# Mutating an antibody Fv against a NimC/NimA family protein

The target is a NimC/NimA family protein from Bacillota. The modelled site covers its lysine-rich N-terminal helix, neighbouring loops and strands, and a glutamate-rich helix from later in the chain.

Target sequence: MNKIVEALKKAGTFFIATEDGDQPRVRPFGAVLEYDGKPYLCTGNAKPCFAQMKANPKVEISATYPDHSWLRLTAKVEPIDSDDIRAAMLEEYPELKGMYHVGDGIFEVLEIKEASGGIYSFGAEPVIL

Starting Fv: VH: EVQLVQSGAEVKKPGESLKISCKGSGYDFTKYSIGWVRQMPGKGLEWMGDILPDSSFTYYSEKFKVQVTISADKSISTAYLQWSSLKASDTAMYYCARVKVRRTLFIDYWGQGTLVTVSS VL: DIVMTQTPLSLSVTPGQPASISCRSSQSLLTFGGVNGLHWYLQKPGQSPQLLIYEASNRFEGVPDRFSGSGSGTDFTLKISRVEAEDVGVYYCMQSLGLSDTFGQGTKVEIK

Binder residues are marked HC (heavy chain) or LC (light chain), and unmarked residues belong to the target. Numbering runs sequentially along each chain, not by an antibody scheme. All structures and mutation effects here come from computational prediction, not measurement. Each step mutates the template, the best design so far.

## Step 1: HC V101->E

HC V101, in CDR-H3, rests against M1 and K9. Glutamate is predicted to improve binding greatly, and this variant becomes the template. It keeps both contacts and reaches E34, while HC S33 loses its hydrogen bond to E6. Attraction to the positive K9 plausibly outweighs the cost of lying near the acidic E34 and E92.

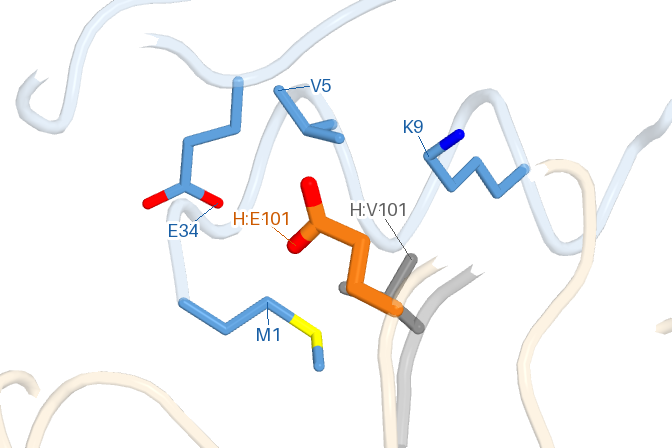
HC V101->E, with the old side chain gray, the new one orange, and target residues M1, V5, K9 and E34 blue. Throughout, dashed lines are the polar contacts of just the one model drawn; the text goes by what most predictions agree on, which may be fewer bonds.

## Step 2: HC F57->L + LC G33->N

HC F57, in CDR-H2, touches K3, V127 and L129, while LC G33, in CDR-L1, only grazes E95. Together the mutations are predicted to improve binding, and both are carried forward. The leucine retains only L129, and the asparagine meets G30 and Y93. Next door, LC F32 gains a backbone hydrogen bond with G12. A better-seated CDR-L1 could explain the gain, but neither mutation is tested alone.

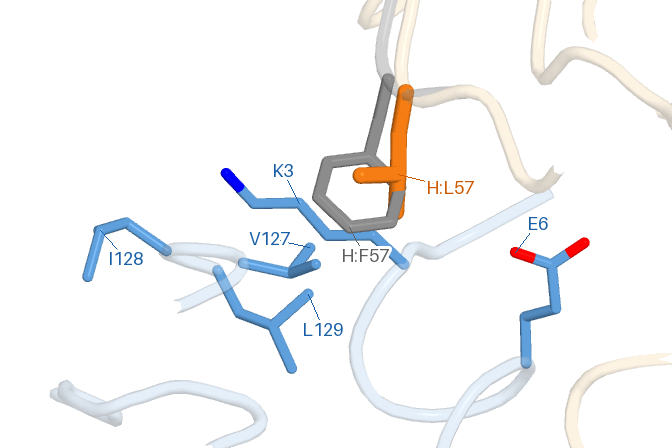
HC F57->L beside K3, E6, V127, I128 and L129.

## Step 3: HC E101->K

In the current template, HC E101 touches M1 and forms a salt bridge with K9. Reversing its charge is predicted to impair binding severely, so glutamate stays. The lysine pairs with E34, but it leaves M1 and puts a positive charge beside K9. This suggests that complementing K9 matters more here than complementing E34.

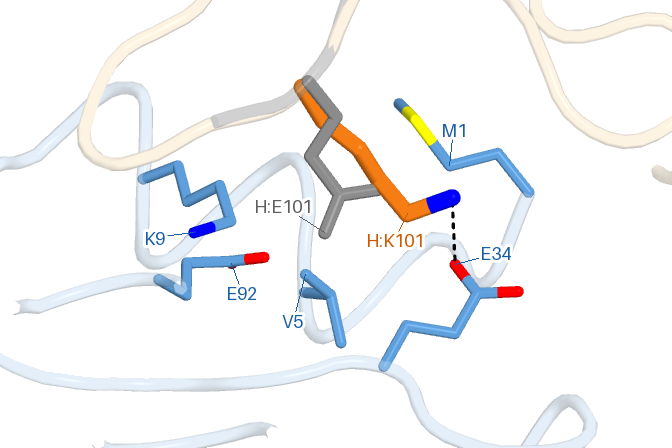
HC E101->K among M1, V5, K9, E34 and E92.

## Step 4: LC F32->N

LC F32 lies across T13, P28, F29 and G30, with backbone hydrogen bonds to G12 and T13. The mutation is predicted to impair binding and is dropped. Asparagine holds on to T13 and F29 but loses P28, G30 and the bond to G12. A small polar group probably cannot cover this patch as a broad ring does.

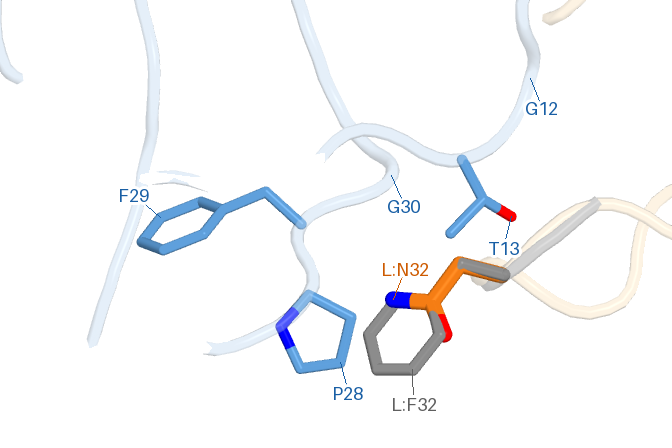
LC F32->N with G12, T13, P28, F29 and G30.

## Step 5: HC E101->L + HC R102->K

HC E101 pairs with the charge of K9, and HC R102 makes a backbone hydrogen bond to the same residue. Replacing both is predicted to impair binding greatly, and the template stands. The backbone bond survives, and leucine touches M1, V5 and K9, but the salt bridge is gone. That loss is a likely contributor, though this pair cannot apportion the blame.

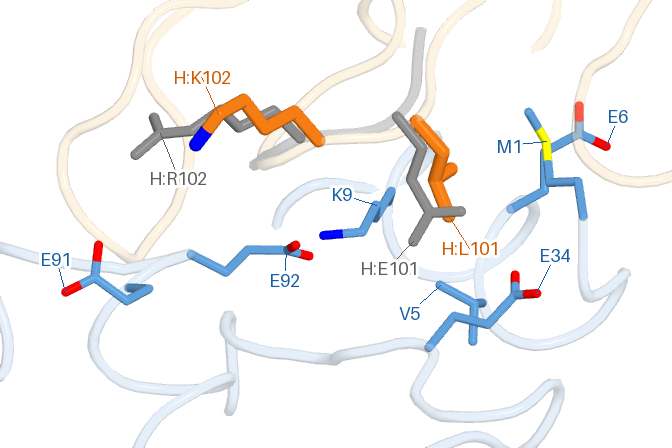
HC E101->L + HC R102->K near M1, V5, K9, E34 and E92.

## Step 6: HC E101->L

Now only HC E101, the salt-bridge partner of K9, is replaced. This is predicted to impair binding, though less than the double mutation, and is not kept. Leucine again lies against M1, V5 and K9. The added nonpolar contact apparently does not repay the lost charge.

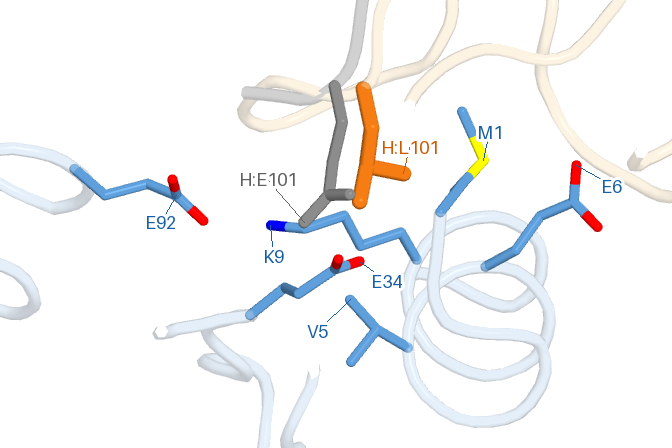
HC E101->L with M1, V5, E6, K9, E34 and E92.

## Step 7: LC G98->Y

LC G98, in CDR-L3, hydrogen-bonds to K10, main chain to main chain. Tyrosine is predicted to impair binding sharply, so glycine remains. The bond persists and the ring reaches P66, but LC F32 loses its hold on G12 and G30. The local contacts do not explain so large a penalty. The loop may need glycine's small size or backbone freedom.

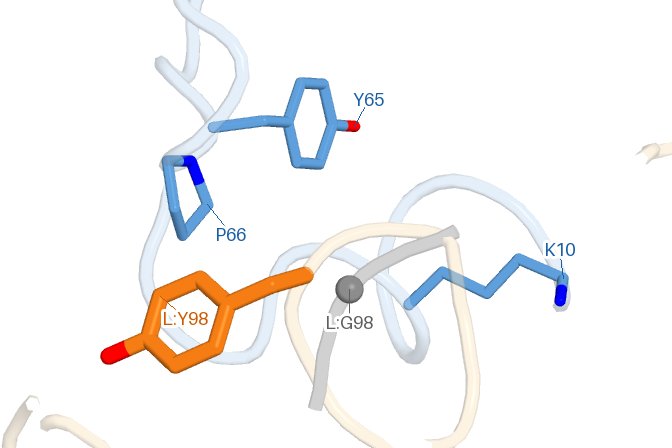
LC G98->Y beside K10, Y65 and P66.

## Step 8: HC Y32->S

HC Y32, in CDR-H1, makes only glancing contact with M1. Predicted binding is essentially unchanged, and the template keeps tyrosine. Serine is just as marginal to M1, so the ring seems to add little to the interface.

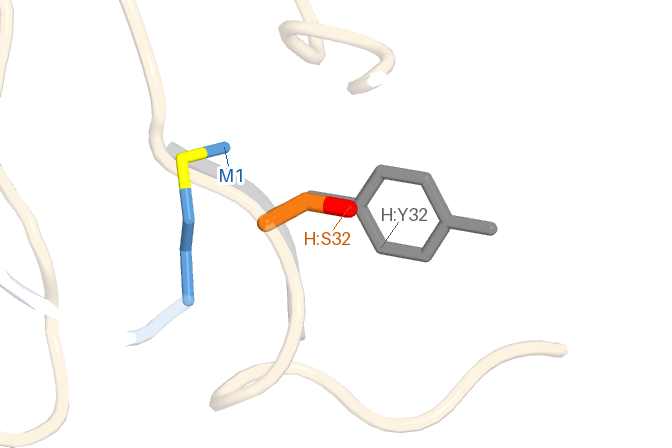
HC Y32->S near M1.

## Step 9: HC E101->V

This mutation returns HC E101, which touches M1 and pairs with K9, to its starting identity. It is predicted to impair binding greatly and is discarded. Valine still touches both residues but cannot form a salt bridge. HC S33 regains its bond to E6 without rescuing the design, which supports the reading that negative charge is what counts at this position.

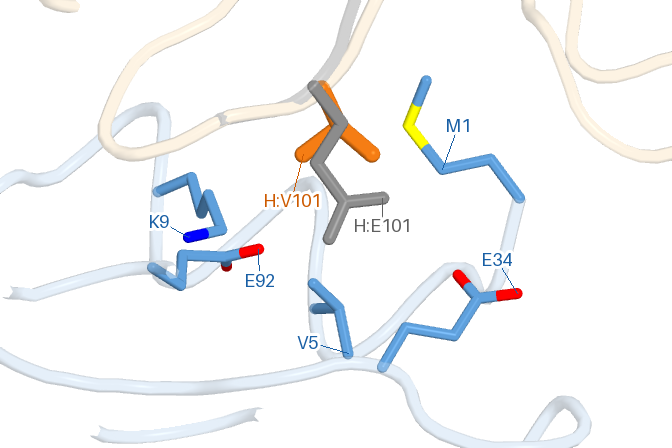
HC E101->V among M1, V5, K9, E34 and E92.

## Step 10: HC R102->K

HC R102, with its backbone hydrogen bond to K9, now changes alone. The swap is predicted to leave binding about the same, and arginine stays. Lysine preserves both the bond and the positive charge. This points to HC E101->L as the main liability in step 5, although the contacts do not show why that pair fares worse than leucine alone.

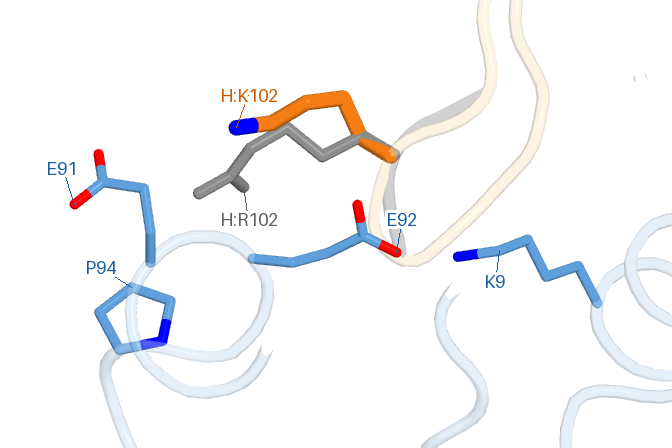
HC R102->K with K9, E91, E92 and P94.

## Step 11: HC L52->N

HC L52, in CDR-H2, sits against M1, K3 and E6. Asparagine is predicted to improve binding and enters the template. It hydrogen-bonds to E6 and to the backbone of M1. Nearby, HC S33 recovers its bond to E6 and HC S55 touches K3. The start of this helix exposes polar groups, which an amide probably satisfies better than a hydrocarbon of similar size.

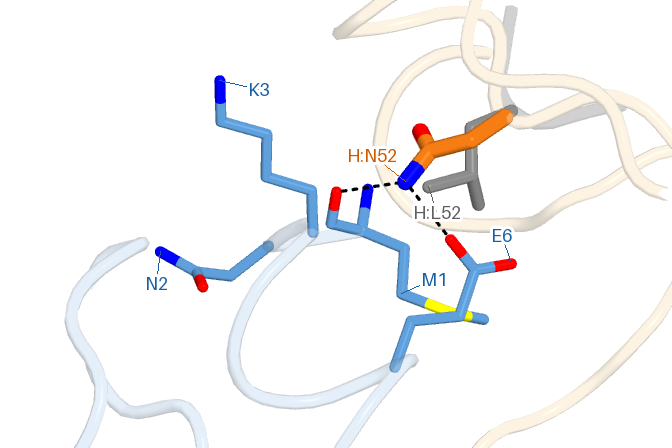
HC L52->N beside M1, N2, K3 and E6.

## Step 12: HC R103->Y

HC R103, in CDR-H3, lies along E92 and Y93 and forms a salt bridge with E95. The mutation is predicted to impair binding severely and is rejected. Tyrosine touches Y93 and hydrogen-bonds to E95, but the charge pairing disappears, as does a bond from HC R102 to the E92 backbone. This acidic helix appears to favor a cation over a neutral donor.

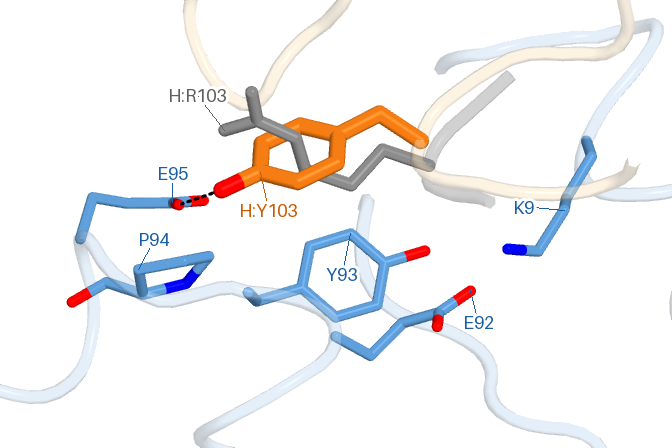
HC R103->Y with K9, E92, Y93, P94 and E95.

## Step 13: LC L99->Y

LC L99, in CDR-L3, nestles against Y65 and I119. Tyrosine is predicted to impair binding, so leucine is retained. The ring keeps both contacts and adds K10, yet HC Y59 loses E6 and I119, and HC L57 shifts from L129 to K3. The larger side chain may be crowding its heavy-chain neighbours.

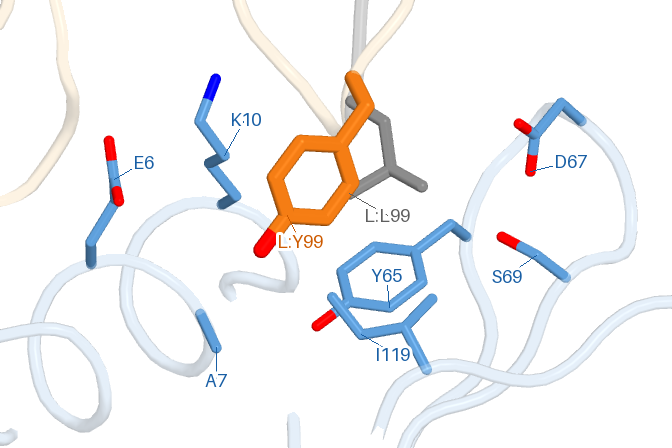
LC L99->Y near E6, K10, Y65 and I119.

## Step 14: HC R102->N

In this template, HC R102 touches E92 and hydrogen-bonds to that residue's backbone, besides its backbone bond to K9. Predicted binding hardly moves with asparagine, and the template is unchanged. The K9 bond remains while the E92 contacts vanish. They seem dispensable, although new contacts from LC N33 to G30 and A31 may compensate.

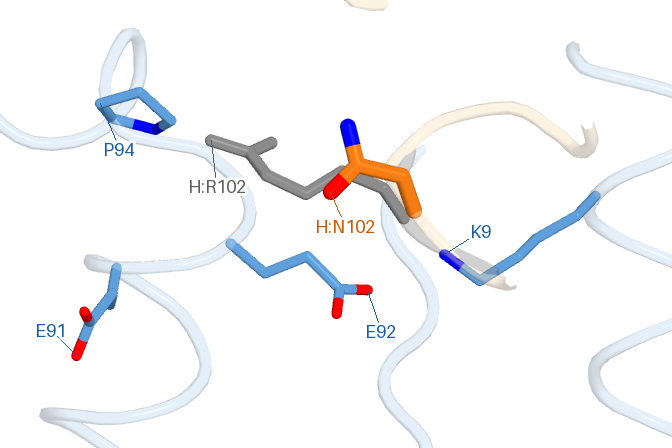
HC R102->N with K9, E91, E92 and P94.

## The best design: HC L52->N + HC F57->L + HC V101->E + LC G33->N

The template from step 11 ranks highest in the series. Together its mutations are predicted to improve binding greatly over the start, and its interface is modelled with confidence.

Final Fv: VH: EVQLVQSGAEVKKPGESLKISCKGSGYDFTKYSIGWVRQMPGKGLEWMGDINPDSSLTYYSEKFKVQVTISADKSISTAYLQWSSLKASDTAMYYCARVKERRTLFIDYWGQGTLVTVSS VL: DIVMTQTPLSLSVTPGQPASISCRSSQSLLTFNGVNGLHWYLQKPGQSPQLLIYEASNRFEGVPDRFSGSGSGTDFTLKISRVEAEDVGVYYCMQSLGLSDTFGQGTKVEIK

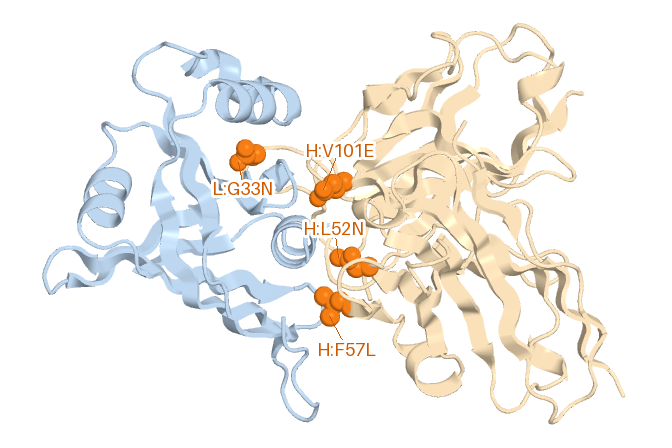
The whole final complex, with the target pale blue, the binder pale orange, and side chains that differ from the start as orange spheres.

## What this target wants from a binder

The predictions favor a CDR-H3 that matches local charge: glutamate at HC 101 near K9, and arginine at HC 103 against E95. Valine, leucine and lysine at HC 101 all weaken predicted binding, as does tyrosine at HC 103. In the final model HC E101 touches K9 without a salt bridge, so its benefit may reflect broader electrostatic attraction more than one fixed pairing.

At HC 52, the models prefer a small amide that can hydrogen-bond to M1 and E6. On the light chain, they favor phenylalanine at LC 32 over the patch around F29, glycine at LC 98 beside the K10 backbone, and leucine at LC 99 against Y65 and I119. Bulky tyrosine is best avoided at both of these CDR-L3 positions, even though it adds contacts of its own.

HC L57 and LC N33 are supported only as a pair. HC 32 and HC 102 tolerate the substitutions tried, probably because the former lies at the rim and the latter holds K9 through a backbone bond that survives changes of side chain.